Target, a DUF6922 domain-containing protein from Echinicola: MKPIKSNTTYPNLPQRLFWDFDFDKLDWDKSYRTVIERVIERGTKTEWTEMTRYYGKNLIKSTLKNEINYLPKYAIDLVEQNFGLKRTQLKCYKKTQSRHQHWL
Starting binder, an 86-residue minibinder: GEIEARLRIDPYLDEDGRIFSKYYVLAERGGEILYFSFETYDVKSSPLEILRKARKKAEKNRKYVPDEEIEALDSLIKRLEEAAAN

The two are predicted to dock like this:
Amino acid sequence: MKPIKSNTTYPNLPQRLFWDFDFDKLDWDKSYRTVIERVIERGTKTEWTEMTRYYGKNLIKSTLKNEINYLPKYAIDLVEQNFGLKRTQLKCYKKTQSRHQHWL
Amino acid sequence: GEIEARLRIDPYLDEDGRIFSKYYVLAERGGEILYFSFETYDVKSSPLEILRKARKKAEKNRKYVPDEEIEALDSLIKRLEEAAAN
């Protein structure tokens, strides 16, 4: 019997989303916040499905509600459309509304 | 066309309580908006030094990095270098 490939447990997501990491050493479990954020911001539909397969909707929703501090507006729209969350439930939306952010 | 890029830097804590910074890049060319980000645990180096390190990393991974992200990094680096020279 042929052993299952290395990506049958971990997410099959492309290096292009994580070029700032040492991709071969990326810890998918510890980096879940970054992975979720990157897929929502720049992922294809297939990549969204793969993220959801690995992390599950409950972890993704909890992360969006409580741990992600910034998403661009288009990504907030996508979150509402795909996870049944209201933008007022998102930490990133609440932080944006309550505080002016400085761009250089 | 000429790309115009802006930078925002926010601090974060990871699961182990270590501090890291997230660099957000918002760039525009002829009305088109580009957004990307990268992370670093190097919280002591200047933003210019970090951008230079990120640019080197992007070059090592060039086949995965859209050209406009490279251009945005170069635009930020040039602008920050010019500001430091004045």

No binding has been measured here: every structure, contact and outcome below is computed.

The site on the target combines three surfaces. One is a helical face rich in charge, including Lys30, Glu37, Arg38, Glu41 and Arg42. Another is a pair of loops, Trp19 to Phe21 and Asn69 to Pro72. The third is the chain's end, His100 to Leu104, where Trp103 offers a broad aromatic surface. The binder covers the site with three strands and two helices. Its first strand runs beside the chain's end, its third lies near the charged helices and Trp19, and its helices and the loop between them close around Trp19 and Gln15. Each variant below is compared with the parent, the best design so far.

What happens if Arg6→Gln/Leu34→Ala/Asn61→Gln trims strands 1 and 3 and alters the loop between the helices? The variant is predicted to bind about as well as the parent, which stays. Gln6 still packs on the target's Trp103, while Ala34 loses a faint touch on Arg42. Gln61 keeps the hydrogen bond to Gln15 but swaps the one to Trp19's backbone for packing on Trp19. Similar polarity at 61 may help preserve that contact, though the three effects cannot be separated.

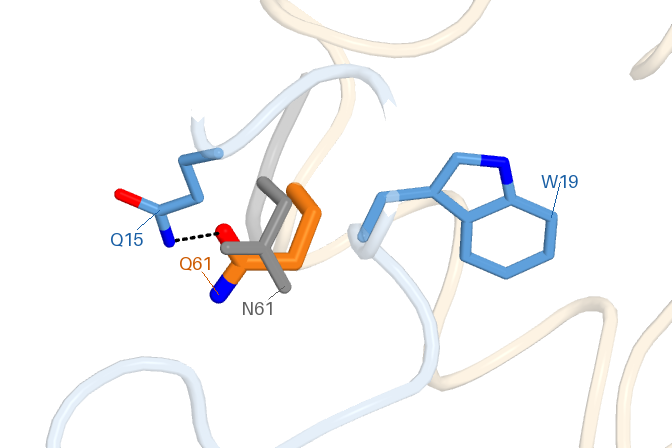
The binder's Asn61→Gln, with the old side chain gray, the new one orange, and the target's Gln15 and Trp19 blue. Each close-up shows one of several predicted models, with close polar atoms joined by dashes; the discussion ignores those that don't recur across predictions.

Can strand 3 do without a side chain at position 39, as in Glu39→Gly? This variant is predicted to bind worse, so the parent is kept. Glu39 hydrogen-bonds to and packs on the target's Thr34, despite sitting near the like-charged Glu37. Gly39 keeps only the backbone hydrogen bond to Asp20. The likely cost is the missing polar side chain, and Phe36 also loses its packing on Trp19.

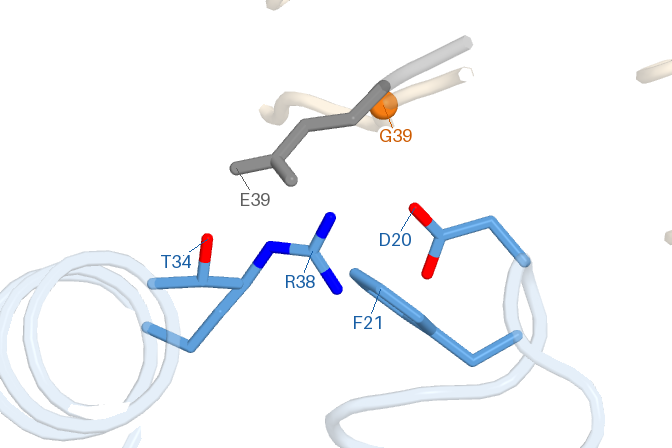
Glu39→Gly near the target's Asp20, Phe21, Thr34 and Arg38.

Does helix 2 need its charge at position 69, or will Glu69→Met serve? The replacement is predicted to make no real difference, and the parent remains. Glu69 forms a hydrogen bond with the target's Trp19 and a salt bridge with Arg42; Met69, being uncharged, makes no steady contact. The contacts alone would suggest a loss, so they do not explain the tie.

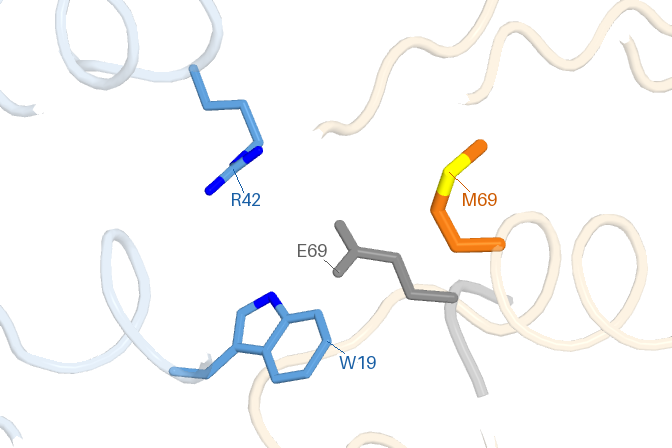
Glu69→Met beside the target's Trp19 and Arg42.

What does a negative charge do on strand 1, where Leu7→Asp faces the end of the target chain? It is predicted to bind worse, and the parent stands. Leu7 packs on the target's Leu104 and pairs with it backbone to backbone; Asp7 does neither. Neighboring Arg8 and Tyr12 lose packing too. A charged side chain is probably a poor partner for greasy Leu104.

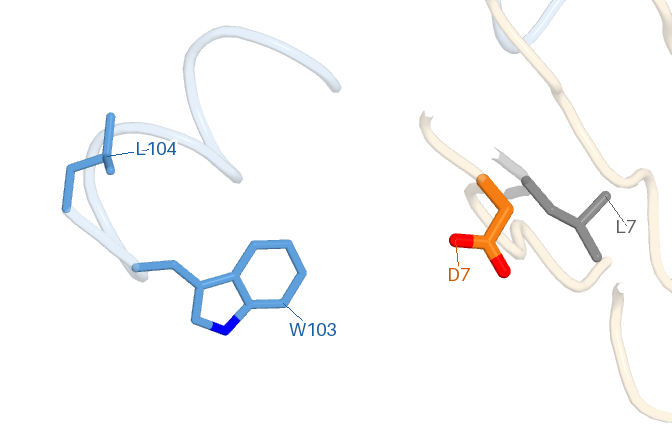
Leu7→Asp near the target's Trp103 and Leu104.

How does the binder respond to Arg8→Trp/Lys22→Asn/Tyr64→Ser, spread over strands 1 and 2 and the interhelix loop? Together they are predicted to bind far worse, so none is carried forward. In the parent, Arg8 packs on the target's Tyr70, Gln101 and Trp103 and hydrogen-bonds to Gln101, Lys22 forms a salt bridge with Glu37, and Tyr64 contacts Gln15 and Arg16. The variant's placement is too uncertain to read new contacts. Removing two positive charges may hurt, but the trio hides each share.

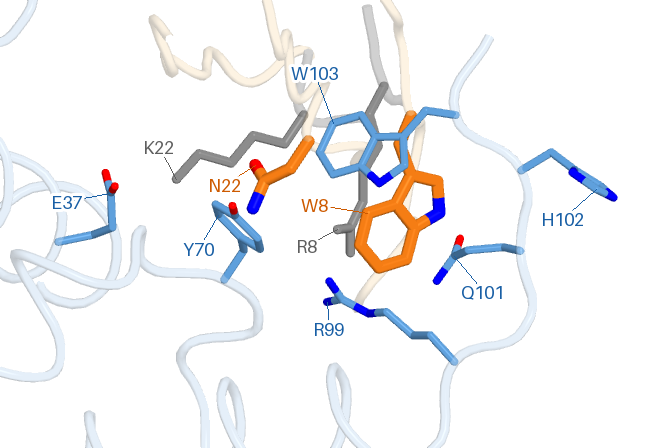
Arg8→Trp and Lys22→Asn, with the target's Glu37, Tyr70, Arg99, Gln101, His102 and Trp103.

Is there anything to gain from a longer acid near the end of strand 1, Asp10→Glu? This variant is predicted to bind better and becomes the new parent. Asp10 has no steady contact, whereas Glu10 lightly reaches the target's Tyr70 and Gln101. Nearby, Pro11's backbone and Tyr12's side chain gain hydrogen bonds to Asn69, and Tyr24 gains one to Glu37. The extra length, with the charge unchanged, plausibly helps.

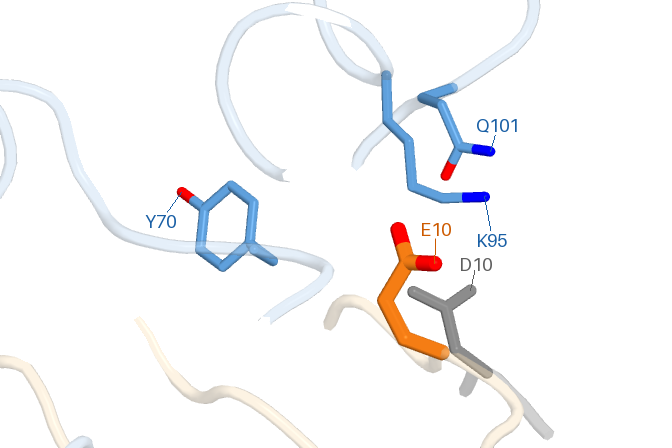
Asp10→Glu near the target's Tyr70, Lys95 and Gln101.

Can the new parent take Arg6→Gln/Ala58→Val/Glu69→Lys, on strand 1, helix 1 and helix 2? The combination is predicted to bind far worse and is dropped. Gln6 still packs on the target's Trp103, and Val58 still packs on Trp19. Lys69, however, loses both the hydrogen bond to Trp19 and the salt bridge with Arg42. Placing a positive charge near Arg42 is a plausible problem, but the replacements were not tested apart.

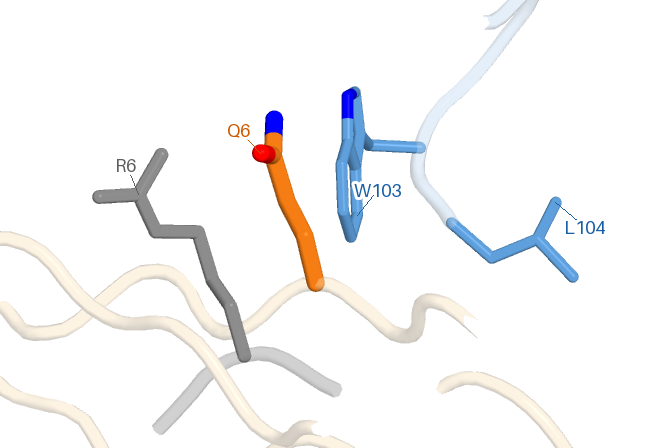
Arg6→Gln beside the target's Trp103 and Leu104.

What if an aromatic side chain on strand 1 gives way to a long, charged one, Tyr12→Arg? The predicted binding is about the same, so the parent does not change. Tyr12 packs on the target's Asn69 and hydrogen-bonds to its backbone; Arg12 instead hydrogen-bonds to the backbone of Glu67. Glu10 gains a bond to Asn69, while Tyr24 loses its contacts with Glu37. Arginine's length and polarity may let one anchor replace another.

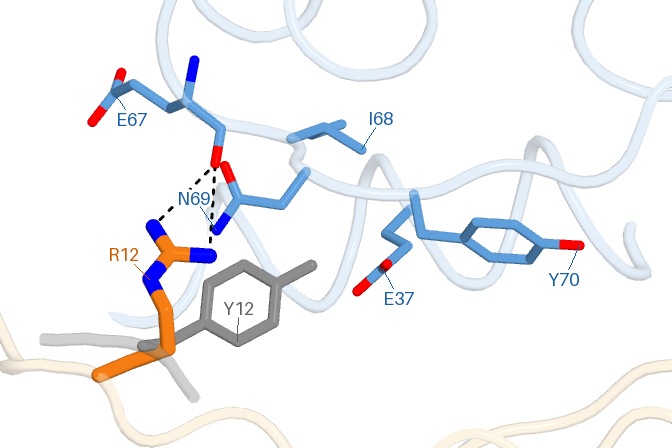
Tyr12→Arg near the target's Glu37, Glu67, Ile68, Asn69 and Tyr70.

How do Pro11→Asp/Glu39→Lys/Tyr64→Ile fare together, on strand 1, strand 3 and the interhelix loop? They are predicted to bind far worse, and the parent is retained. It has Pro11's backbone bonded to the target's Asn69, Glu39 bonded to Thr34 and packed on Phe21, and Tyr64 touching Gln15 and Arg16. No reliable pose shows what replaces these contacts. Reversing the charge at 39 could hurt near Arg38, but the blame cannot be divided.

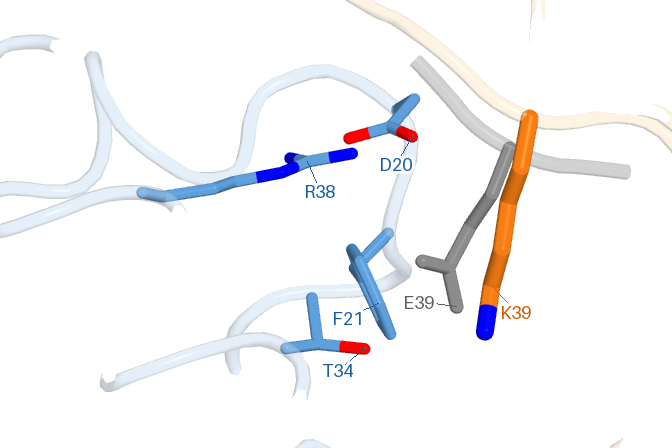
Glu39→Lys near the target's Asp20, Phe21, Thr34 and Arg38.

Does one added hydroxyl matter on strand 3, in Phe36→Tyr? The variant is predicted to bind far worse, so Phe36 stays. Tyr36 still packs on the target's Trp19 and Arg42, as Phe36 does, but nearby Phe38 loses its packing on Trp19 and Asn61 its hydrogen bond to that residue's backbone. The extra polar group may disturb an aromatic cluster, though the contacts explain only part of so large a drop.

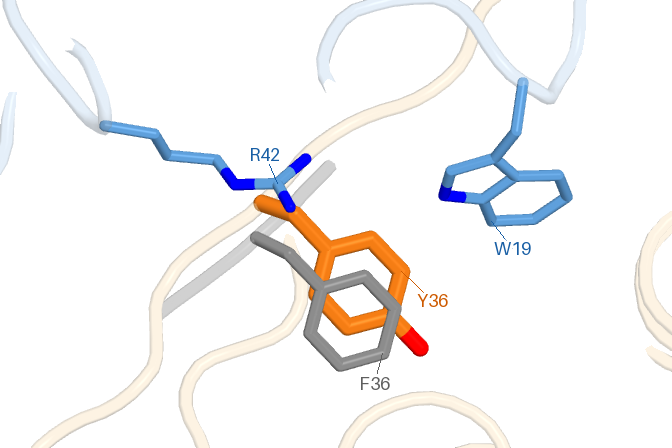
Phe36→Tyr beside the target's Trp19 and Arg42.

Could strand 2 trade an aromatic ring for a smaller greasy side chain, Tyr24→Leu? Predicted binding hardly moves, and the parent is kept. Tyr24 packs on the target's Glu37 and Tyr70 and hydrogen-bonds to Glu37. Leu24 gives up that bond but packs on Tyr70 and Trp103, so greasy contact may make up for lost polarity. Pro11 and Tyr12 also lose their bonds to Asn69.

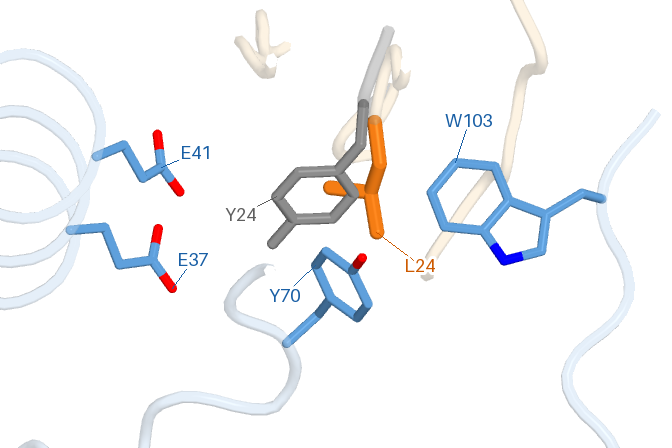
Tyr24→Leu near the target's Glu37, Glu41, Tyr70 and Trp103.

What does a shorter acid do on helix 2, Glu69→Asp? It is predicted to bind about equally well, leaving the parent in place. Asp69 keeps the salt bridge with the target's Arg42 but loses the hydrogen bond to Trp19. Retaining the negative charge probably preserves the first contact, and the second appears dispensable here.

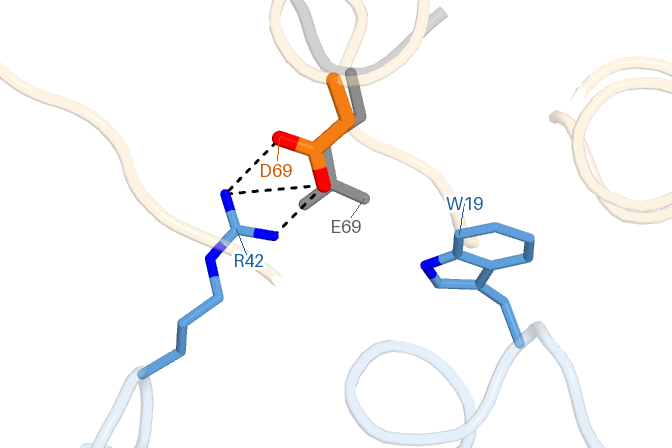
Glu69→Asp beside the target's Trp19 and Arg42.

Can a flexible, greasy residue stand in for the proline on strand 1, Pro11→Leu? The variant is predicted to bind far worse and is not adopted. Pro11's backbone hydrogen-bonds to the target's Asn69; Leu11 has no steady contact. Tyr12 stops packing on Asn69, and Tyr24 loses its bond to Glu37. Proline's rigidity may help hold this stretch in place, although the contacts do not prove it.

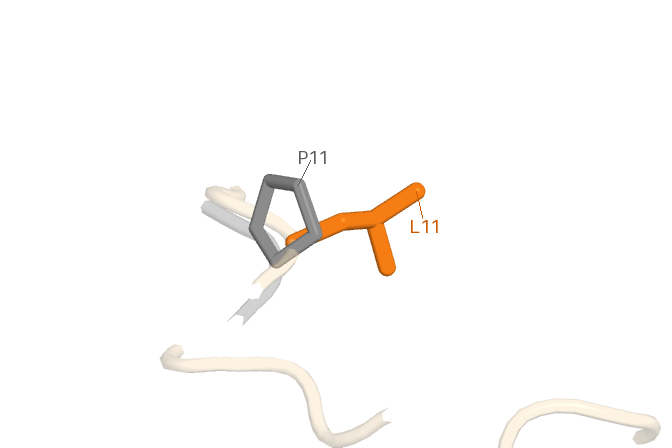
Pro11→Leu, with the old binder laid onto the new pose; no target residue is close enough to be drawn.

What comes of Tyr12→Glu/Glu69→Phe/Arg79→Glu, one replacement on strand 1 and two on helix 2? This set is predicted to bind far worse, so the parent holds. Glu12 hydrogen-bonds to the target's Asn69 but loses Tyr12's packing, and Phe69 packs on Trp19 but gives up the salt bridge with Arg42. Glu79 loses Arg79's bond to the backbone of Leu104. Two charge reversals or losses may add up, but no single culprit can be named.

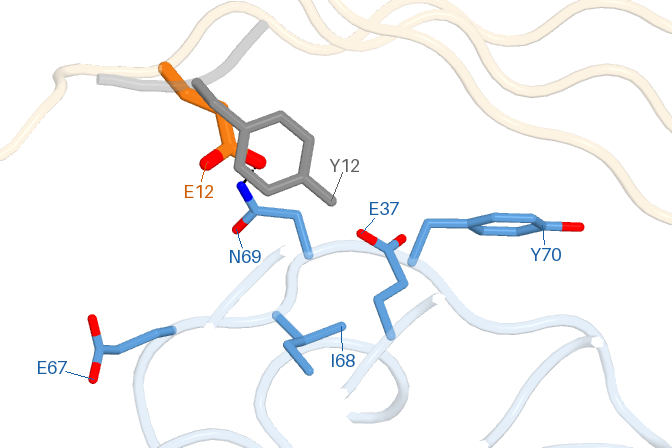
Tyr12→Glu near the target's Glu37, Glu67, Ile68, Asn69 and Tyr70.

Is a bulky side chain useful in the middle of strand 1, or does Ile9→Ala do as well? The smaller residue is predicted to bind better, and this variant becomes the parent. Ile9 only grazes the target's Leu104, and Ala9 does not reach it. Pro47 now packs on Leu104, and Ser37 gains a hydrogen bond to Glu41, while Phe36 loses packing on Arg42. Less bulk at 9 may make room for Pro47.

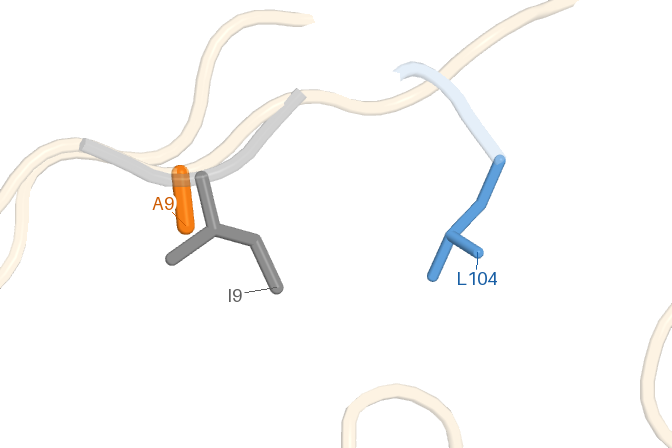
Ile9→Ala near the target's Leu104.

How does this parent take Arg8→Thr/Ser37→Trp/Glu69→Lys, on strands 1 and 3 and helix 2? The prediction is far worse binding, and the parent survives. There, Arg8 packs on the target's Tyr70, Gln101 and Trp103, Ser37 hydrogen-bonds to Arg38 and Glu41, and Glu69 pairs with Arg42. The variant has no trustworthy pose. Trp37 is much larger than serine and may not fit, but the result belongs to all three.

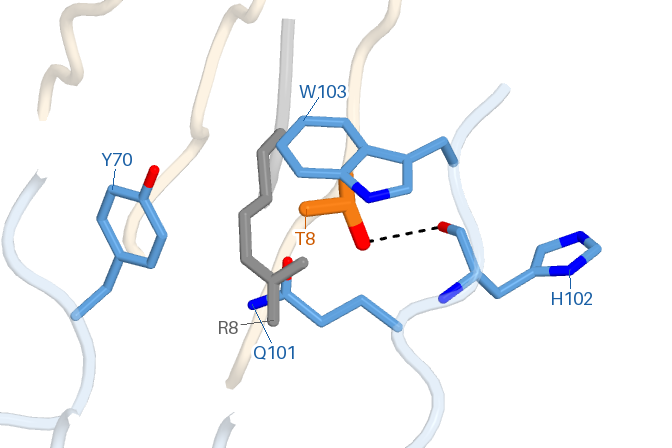
Arg8→Thr near the target's Tyr70, Gln101, His102 and Trp103.

What do Tyr12→Arg/Tyr35→Trp/Asn61→Val do together, on strands 1 and 3 and the interhelix loop? They are predicted to bind better, and all three enter the new parent. Arg12 again bonds to the backbone of the target's Glu67. Trp35 keeps Tyr35's packing on Glu41, Tyr70 and Pro72, loses Tyr74, and adds Leu71, Trp103 and a hydrogen bond to Glu41. Val61 exchanges a bond to Trp19's backbone for packing on Trp19. Trp35's larger aromatic surface may contribute, but its share is not isolated.

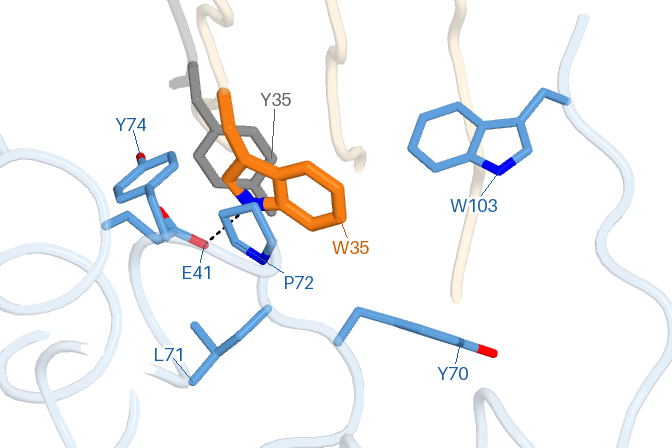
Tyr35→Trp near the target's Glu41, Tyr70, Leu71, Pro72, Tyr74 and Trp103.

Can strand 2 lose its positive side chain in Lys22→Gly? The variant is predicted to bind far worse, and the parent is unchanged. Lys22 forms a salt bridge with the target's Glu37. Glycine has no side chain to replace it, which probably accounts for some of the loss, but the variant's uncertain pose leaves the rest unexplained.

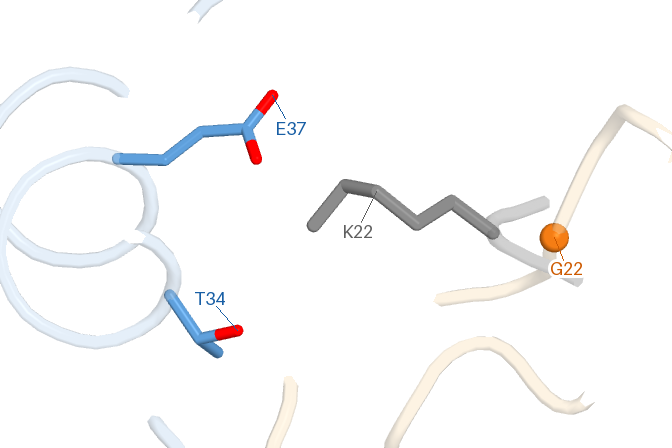
Lys22→Gly, laid onto the earlier design's pose, near the target's Thr34 and Glu37.

The best design overall carries Ile9→Ala, Asp10→Glu, Tyr12→Arg, Tyr35→Trp and Asn61→Val, and is predicted to bind far better than the start: GEIEARLRAEPRLDEDGRIFSKYYVLAERGGEILWFSFETYDVKSSPLEILRKARKKAEKVRKYVPDEEIEALDSLIKRLEEAAAN

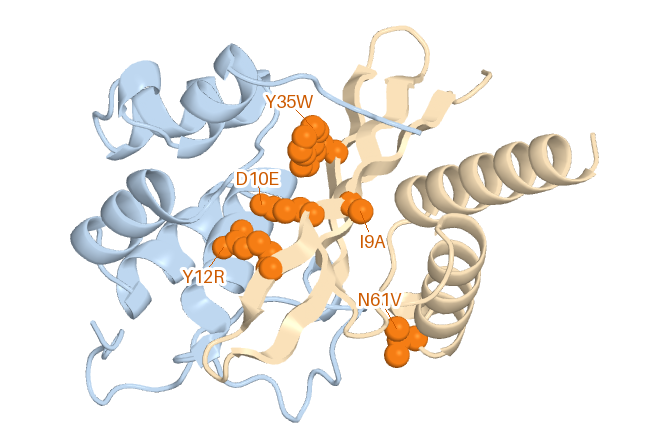
The whole final complex, with the target pale blue, the binder pale orange, and the side chains that differ from the start shown as orange spheres.

For this target, the predictions favor a greasy first strand beside the chain's end: Leu7 against Leu104, with no acid there, and small Ala9 rather than bulky isoleucine. Further along, they favor Glu10 and Pro11. Position 12 accepts Tyr or Arg, each bonding to the target's backbone.

On the other strands, they favor Lys22 facing Glu37, unaltered Phe36 against Trp19, and Glu39 by Thr34. Position 24 tolerates Tyr or Leu. A broad aromatic at 35 suits the Tyr70 to Pro72 loop and Trp103, though Trp35 gained its place only alongside other replacements. The same doubt covers Val61, which packs on Trp19.

Glu69 pairs well with Arg42 on paper, yet Asp and Met do about as well there; Lys69 appears only in combinations that fare far worse, so it is a risk, not a proven fault. Arg8, Ser37, Tyr64 and Arg79 also make contacts worth keeping, but their replacements were tried only in groups. Above all, the predictions favor matching charge on the helical face, keeping aromatic and greasy surface against Trp19, Trp103 and Leu104, and avoiding acids or stray polar groups where those greasy contacts form.